A proline, midway along a Pro-Ala-Pro-Pro-Gly stretch, marked the site where our nanobody met its target, a DUF3540 domain-containing protein from Myxococcota. All the structures and binding effects here came from calculation, and none from experiment.

The target sequence was: MSDSSASSEGARGAHLAWAKGGTAELVSLADDAIVLRSTTPAPPGARLEATFEGRAVKIKSHGTHKEADGSFTLKGRLVDANRELRDALARVAQGVG

The starting nanobody was: QVQLQESGGGLVQAGGSLRLSCAASGTIDKIEFEGWYRQAPGKERELVAGIFKHGSTYYADSVKSRFTISRDNAKNTVYLQMNSLKPEDTAVYYCAAFKSDPTFKPYWGQGTQVTVSS

Predicted complex (target, then binder):
């Protein structure tokens, strides 16, 4: 697998950076349904913006559940995602093994 | 059961201000998030602003810095202060309450009309 990124992560970083601060890791993606492990909570209906591998990501939140370690599981839906973003996220979701 | 009663809507000139109130009653001990949602004719209902039980707030980008949410726990009332109102803020505003349970079963108020004339 070719990797031109400066990232040092072994799984190519399933990492998203929230525009308003904090980060999230991709847990799964099925069609537009996305699940993330986030450092910050989000309410149902919130429109969230992030960056993933230099690409803009828009997510409509279905809400968060706080985990025992203080992180949040966020369920949501991708909004206005083009094929390239979907493919990039899907590749990383399948490789988070 | 949770009951939500909105008030404070009305007609206002662009640039003006309104304060919406949402008084909650009933079994409110498990409410984790209270928010204001709005729906303009022909559009989907959208989250405008909200406040978590622990005090963190959320604002939609279109209202950030113009709207302020606050809560009076003694009165179980959430307020939305809306300043610098624009015609695009015209909508029915609904108060909603969400429990912490992941199977969200939101409670909704009846709605209050806000109309901003140019």
């Amino acid at each position: 697998m070719s990797d031109s990124s400066a990232s040092s992560e072994g799984a190519r970083g399933a990492h998203l950076a929230w525009a308003k601060g904090g980060t999230a890791e991709l847990v799964s993606l099925a069609d537009d349904a996305i699940v993330l492990r986030s450092t910050t909570p989000a309410p149902p209906g919130a429109r969230l913006e992030a960056t993933f591998e230099g690409r803009a990501v828009k997510i409509k939140s279905h809400g968060t559940h706080k985990e025992a370690d203080g992180s949040f599981t966020l369920k949501g839906r991708l909004v206005d995602a083009n094929r390239e973003l979907r493919d990039a996220l899907a590749r990383v979701a399948q490789g988070v093994g | 059961q949770v009951q939500l009663q909105e008030s404070g809507g009305g007609l206002v000139q662009a640039g003006g201000s309104l304060r919406l109130s949402c008084a909650a009653s009933g079994t409110i001990d498990k409410i984790e998030f209270e928010g204001w949602y709005r729906q303009a004719p022909g559009k989907e209902r959208e989250l405008v602003a909200g406040i978590f039980k622990h005090g963190s707030t959320y604002y939609a980008d279109s209202v950030k810095s113009r709207f302020t949410i606050s809560r009076d726990n003694a009165k179980n009332t959430v307020y939305l202060q809306m300043n610098s109102l624009k015609p695009e803020d015209t909508a029915v505003y609904y108060c909603a309450a969400f429990k912490s349970d992941p199977t969200f079963k939101p409670y909704w108020g009846q709605g209050t009309q806000v109309t901003v004339s140019s």

Numbering each chain sequentially, that proline was the target's Pro43. Around it gathered the binder's Phe33 from CDR1, Leu47 from the framework, and Phe52 and Tyr58 from CDR2. Next door, target Pro44 lay against the binder's Phe98 and made a backbone hydrogen bond with its Tyr37. This design was our first baseline, and any variant that beat the baseline replaced it.

We began with p.Tyr58Glu, which was predicted to bind worse. The tyrosine had rested against target Pro43 and Ala46 and hydrogen-bonded to the backbone of Arg47. With glutamate, no reliable pose emerged, so we could only infer that a flexible, charged side chain was a poor substitute on that nonpolar patch.

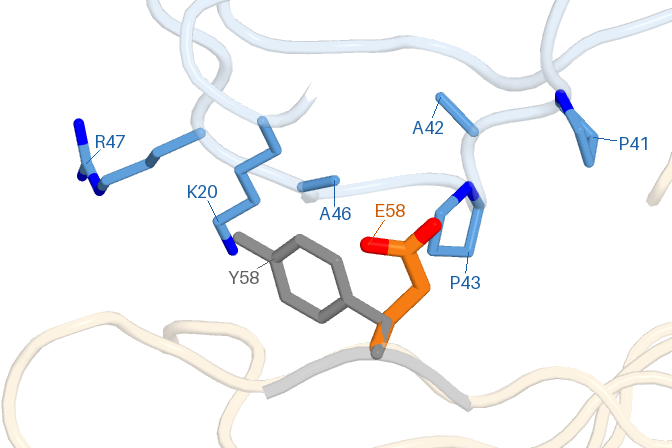
The p.Tyr58Glu variant is laid onto the earlier pose near target Pro43, Ala46 and Arg47, with the old side chain gray, the new one orange and target residues blue. These views use one predicted model apiece and draw its polar contacts as dashes; a bond that most other predictions lack is treated as absent in the text.

With p.Tyr58Leu, predicted affinity fell steeply. Again the model could not place the binder with confidence. Leucine was hydrophobic, but had neither the flat ring nor a hydroxyl to offer the target backbone.

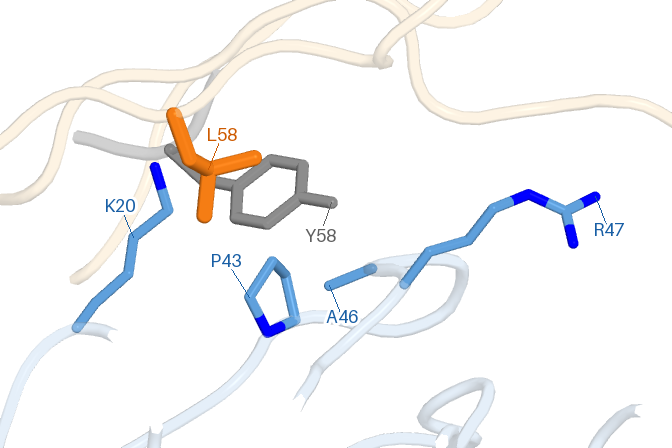
The p.Tyr58Leu mutation is shown with target Pro43, Ala46 and Arg47.

In CDR1, p.Phe33Leu was predicted to be advantageous. Both side chains touched target Pro43, so the contacts did not explain the gain; perhaps leucine fitted the space more comfortably. This became the baseline.

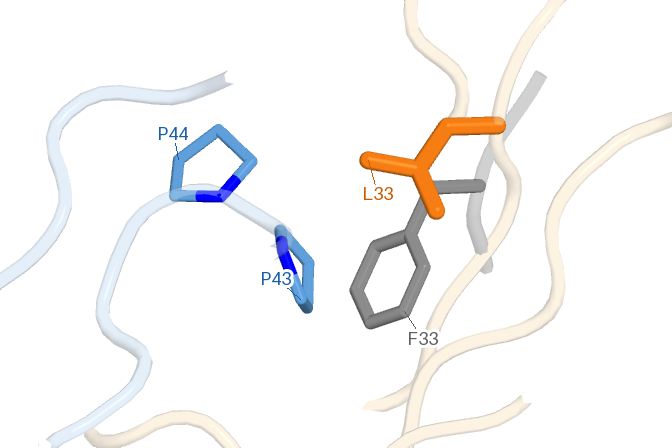
The p.Phe33Leu mutation is shown beside target Pro43 and Pro44.

On that background, p.Tyr58Leu was much less likely to bind, by the model. The tyrosine's hold on target Pro43, Ala46 and Arg47 again gave way to an uncertain pose, and we kept Tyr58.

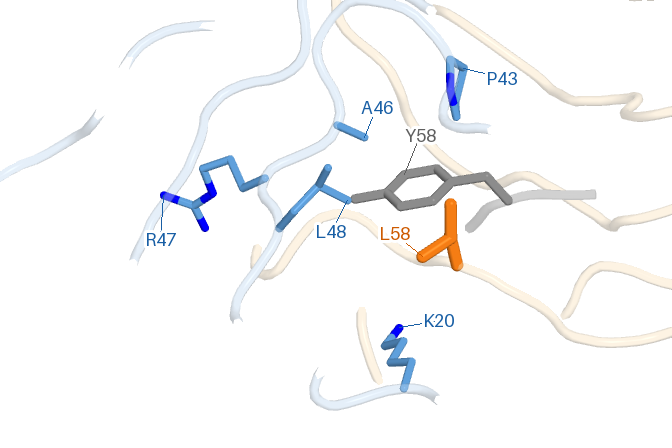
Target Pro43, Ala46, Arg47 and Leu48 appear around p.Tyr58Leu.

Next came p.His54Asp + p.Pro102Tyr, which was predicted to bind better. In CDR2, His54 had only grazed target Pro41, and aspartate found no lasting partner. In CDR3, Pro102 had touched target His65 at the start but had no stable contact in this baseline, whereas tyrosine spread across Gly63, Thr64, His65 and Lys75. The binder's Asp61 also came near the like-charged target Glu49. The new packing was a plausible benefit, but we could not divide the credit. Both mutations went forward.

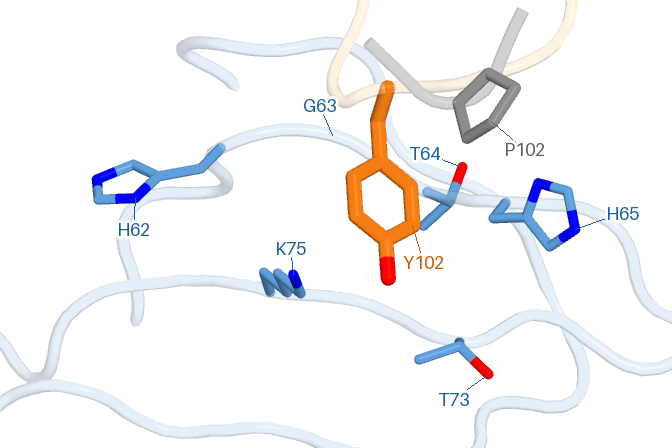
For p.Pro102Tyr, the old binder is laid onto the new pose beside target Gly63, Thr64, His65 and Lys75.

Removing that hydroxyl with p.Tyr102Phe was predicted to be tolerated, with essentially no change. The ring still met target Thr64, His65 and Lys75, and exchanged Gly63 for Thr73. The hydroxyl apparently contributed little, and the baseline kept its tyrosine.

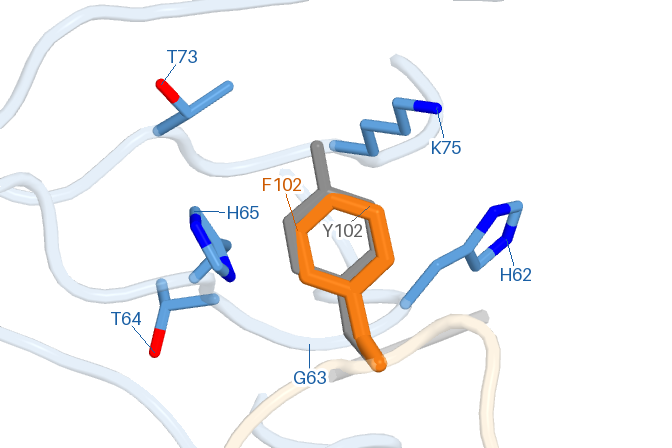
The p.Tyr102Phe mutation is shown with target Thr64, His65, Thr73 and Lys75.

Predicted affinity fell with p.Leu33Ala. Leucine had reached target Pro43, while alanine held no consistent contact. Smaller was evidently not always better here: a lone methyl group seemed too short for the gap.

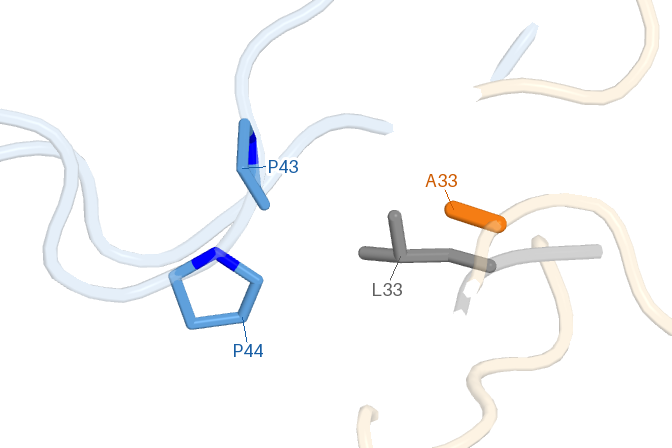
Target Pro43 and Pro44 are drawn with p.Leu33Ala.

Back in CDR3, p.Tyr102Leu was more likely to bind, by the model. Leucine kept target Gly63 and Thr64, gave up His65 and Lys75, and reached Pro44, while its backbone hydrogen-bonded to that of Thr64. The neighbouring binder Asp101 gained a hydrogen bond to His65, although a salt bridge from binder Asp61 to target Lys20 was lost. The branched side chain seemed to settle between the proline loop and the strand, bringing the main chains together. We adopted it as the baseline.

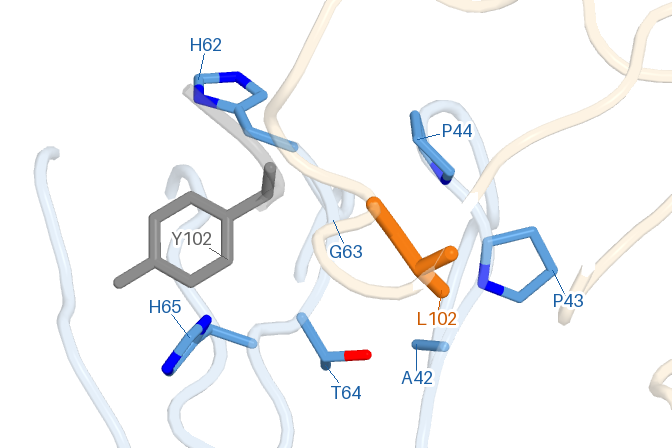
The p.Tyr102Leu mutation is shown among target Pro44, Gly63, Thr64 and His65.

One residue along, p.Thr103Asp was predicted to be severely damaging. Threonine had lain against target Gly63 and Thr64. Aspartate made no stable contact, and binder Leu102 lost Pro44. A charged group, costly to strip of water, may have unsettled this part of CDR3.

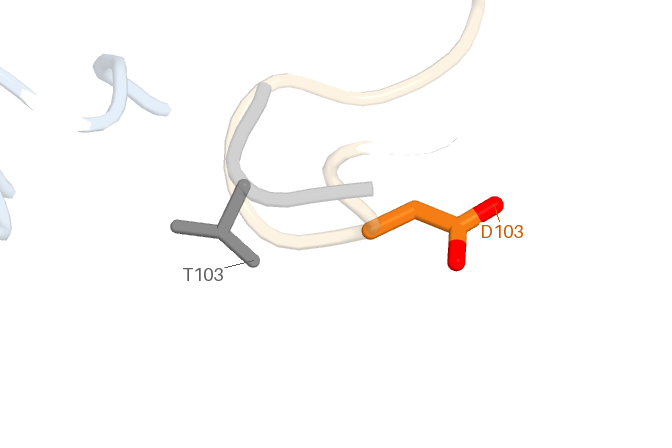
For p.Thr103Asp, the old binder is laid onto the new pose, with no target residue close enough to draw.

The p.Asp101Gly variant was predicted to bind worse. Aspartate had both touched and hydrogen-bonded to target His65; glycine instead made a backbone hydrogen bond with Thr64. Binder Leu102 gained His65 but lost Pro44, and binder Thr103 left Gly63. Near target Lys20, the Asp61 salt bridge returned, but the binder's Lys64 brought a like charge close. Losing a side-chain anchor and adding flexibility probably let CDR3 slip.

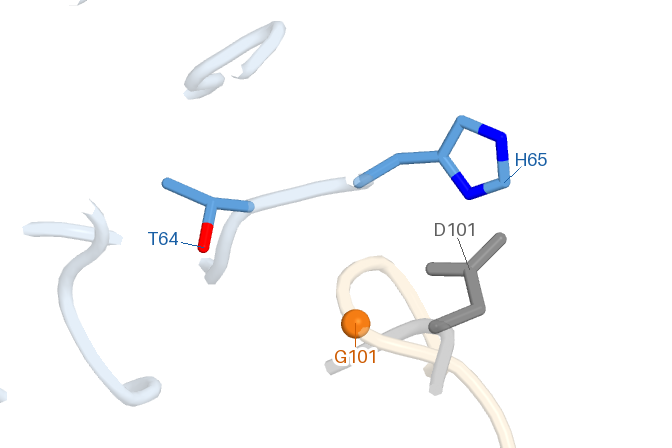
The p.Asp101Gly mutation is shown beside target Thr64 and His65.

For p.Leu33Tyr + p.Leu102Glu, predicted affinity dropped sharply. The pose shifted, with Tyr33 touching target Pro43 and Pro44, and Glu102 retaining none of leucine's contacts. Binder Asp101 lost its hydrogen bond to His65 and Thr103 lost Gly63, while binder Phe104 moved against Gly63 and Lys75. A charge in leucine's largely nonpolar niche was a likely problem, though the bulkier residue at 33 could also have contributed.

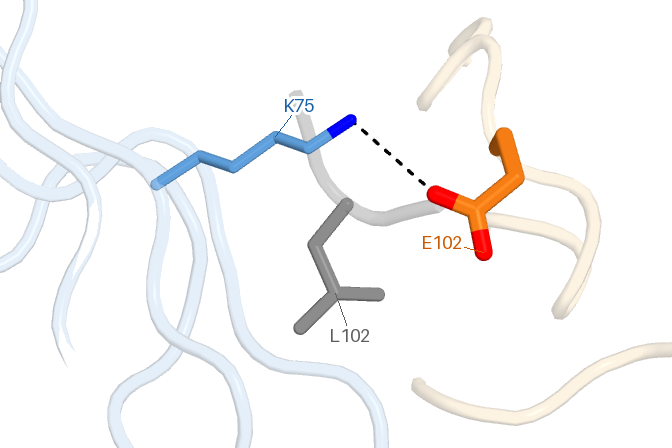
For p.Leu102Glu, the old binder is laid onto the new pose, with target Lys75 drawn.

Further along CDR3, predicted affinity rose with p.Phe104Asp. Neither residue held a steady contact with the target, so the interface offered no direct explanation. Replacing an unengaged hydrophobic ring with a water-friendly group might have helped the loop itself. This became the baseline.

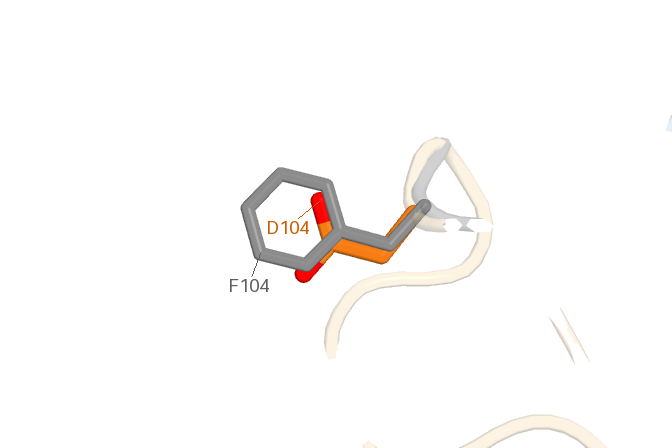
The p.Phe104Asp mutation is shown with no target residue near enough to draw.

With Asp104 in place, p.Thr103Asp was less likely to bind, by the model. Threonine's contact with target Gly63 gave way to glancing approaches to His62, Gly63, Thr64 and Lys75. Even with that lysine nearby, the aspartate formed no salt bridge.

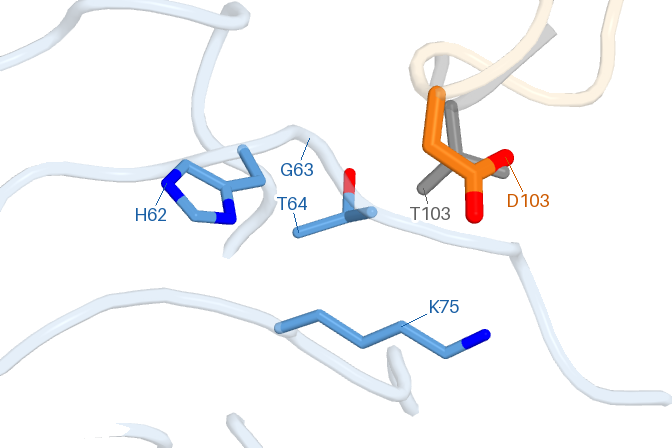
Target His62, Gly63, Thr64 and Lys75 are drawn around p.Thr103Asp.

Returning to CDR2, p.Tyr58Leu was predicted to bind far worse. This time we had a pose to inspect: leucine kept target Pro43 but lost Ala46 and the hydrogen bond to Arg47. Binder Phe52 also came away from Ala42 and Pro43, and easing the Asp61 repulsion with target Glu49 did not compensate. Tyrosine thus seemed to hold a neighbour in place as well as making its own contacts.

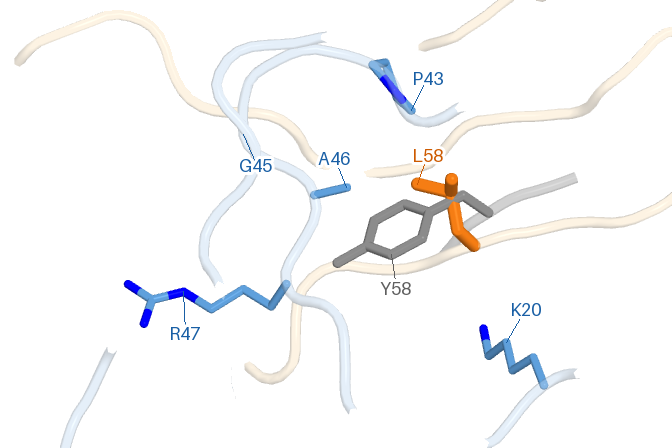
The p.Tyr58Leu mutation is shown with target Pro43, Gly45, Ala46 and Arg47.

The pair p.Asp101Gly + p.Leu102Tyr was predicted to be highly damaging. Glycine lost the hold on target His65. Tyrosine covered Gly63, Thr64 and His65, but without leucine's Pro44 contact or backbone hydrogen bond. Two apparent anchors had gone together, and regaining the salt bridge from binder Asp61 to target Lys20 did not offset that.

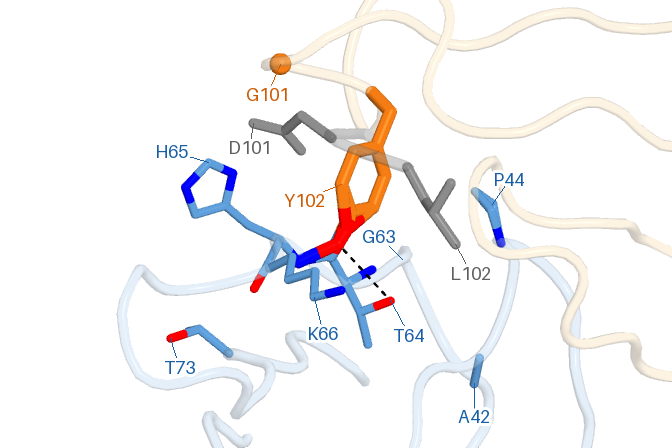
The p.Asp101Gly + p.Leu102Tyr pair is shown with target Pro44, Gly63, Thr64 and His65.

Alone on this baseline, p.Asp101Gly lowered predicted affinity. Glycine merely brushed target His65. Binder Leu102 picked up Lys75 but lost Pro44 and its hydrogen bond to Thr64, while binder Thr103 left Gly63. Once more, the aspartate appeared to position the residues that followed it.

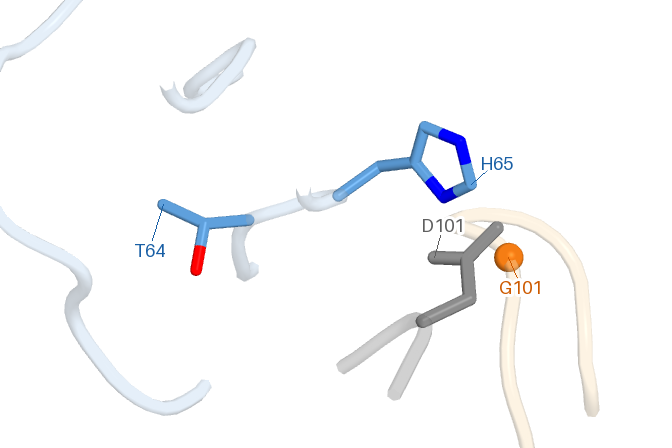
Target Thr64 and His65 are drawn next to p.Asp101Gly.

With p.Leu33Phe + p.Leu102Tyr, the nanobody was far less likely to bind, by the model. Phe33 touched target Pro43 just as leucine had. Tyr102 kept the backbone hydrogen bond to Thr64, but traded Pro44 and Gly63 for Pro41, Ala42 and Pro43. That bond was therefore not enough, although this variant could not tell us which ring cost more.

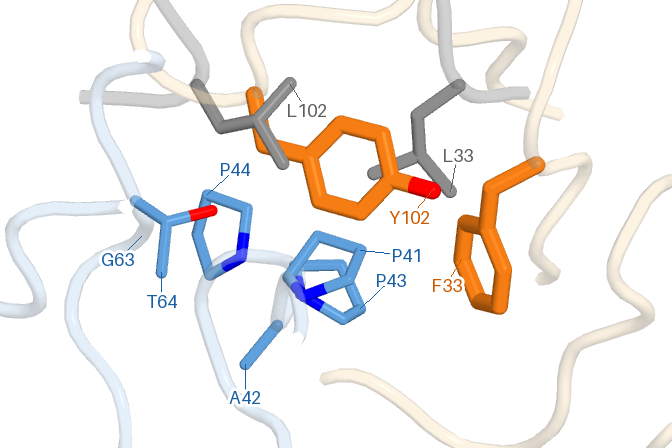
The p.Leu33Phe + p.Leu102Tyr pair is shown with target Pro41 through Pro44, Gly63 and Thr64.

The combination p.Leu102Tyr + p.Thr103Asp was predicted to bind much worse. Tyrosine lay along target Gly63, Thr64, His65, Thr73 and Lys75, hydrogen-bonding to the backbone of Thr73, but the Pro44 contact and the Thr64 hydrogen bond were gone. Asp103 lost threonine's contact with Gly63, while binder Asp61 paired with target Lys20 again. Either mutation could have displaced CDR3.

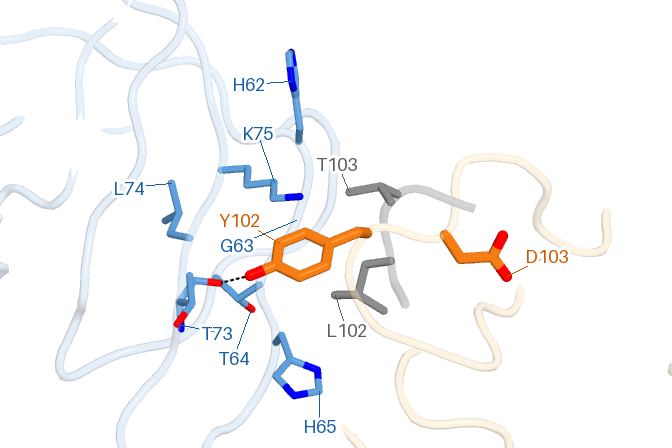
For p.Leu102Tyr + p.Thr103Asp, the old binder is laid onto the new pose near target Gly63, Thr64, His65, Thr73 and Lys75.

By itself, p.Leu102Tyr brought a large fall in predicted affinity. The ring took up the same broad contacts and Thr73 hydrogen bond, again at the expense of target Pro44 and the backbone bond to Thr64. Binder Asp101 no longer nestled against His65, and binder Thr103 lost Gly63. Tyrosine touched more of the target than leucine did, yet apparently seated the loop less well.

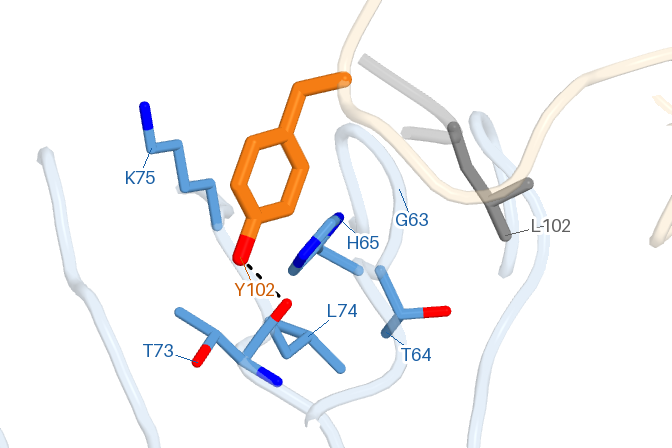
For p.Leu102Tyr, the old binder is laid onto the new pose beside target Gly63, Thr64, His65, Thr73 and Lys75.

The best design overall was the baseline carrying p.Phe33Leu + p.His54Asp + p.Pro102Leu + p.Phe104Asp. It was predicted to bind far better than the start, with a confidently modelled interface.

Its sequence was: QVQLQESGGGLVQAGGSLRLSCAASGTIDKIELEGWYRQAPGKERELVAGIFKDGSTYYADSVKSRFTISRDNAKNTVYLQMNSLKPEDTAVYYCAAFKSDLTDKPYWGQGTQVTVSS

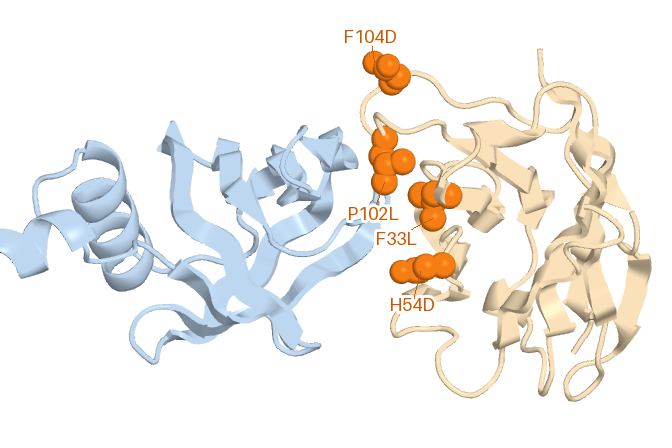
The whole final complex is shown with the target pale blue, the binder pale orange and the side chains that differ from the start as orange spheres.

So what did this target want? The predictions favored a nonpolar cradle around its Pro43 and Pro44, with Tyr58 also hydrogen-bonding to the Arg47 backbone and a medium-sized leucine at binder position 33. Binder Tyr37, Leu47, Phe52 and Phe98 completed that cradle, though none was varied. Along the target strand from Gly63 to His65, they favored Asp101 as a hydrogen-bonding partner for the histidine, Leu102 bridging to Pro44 while pairing its backbone with Thr64, and a small, neutral threonine at 103. Aspartate was preferred to phenylalanine at 104, for reasons that remained unclear, and Asp54 was never tested alone.

The predictions argued against leucine or glutamate at 58, alanine or phenylalanine at 33, glycine at 101 and aspartate at 103. At 102 they argued against an aromatic ring in place of leucine, and probably against a negative charge too.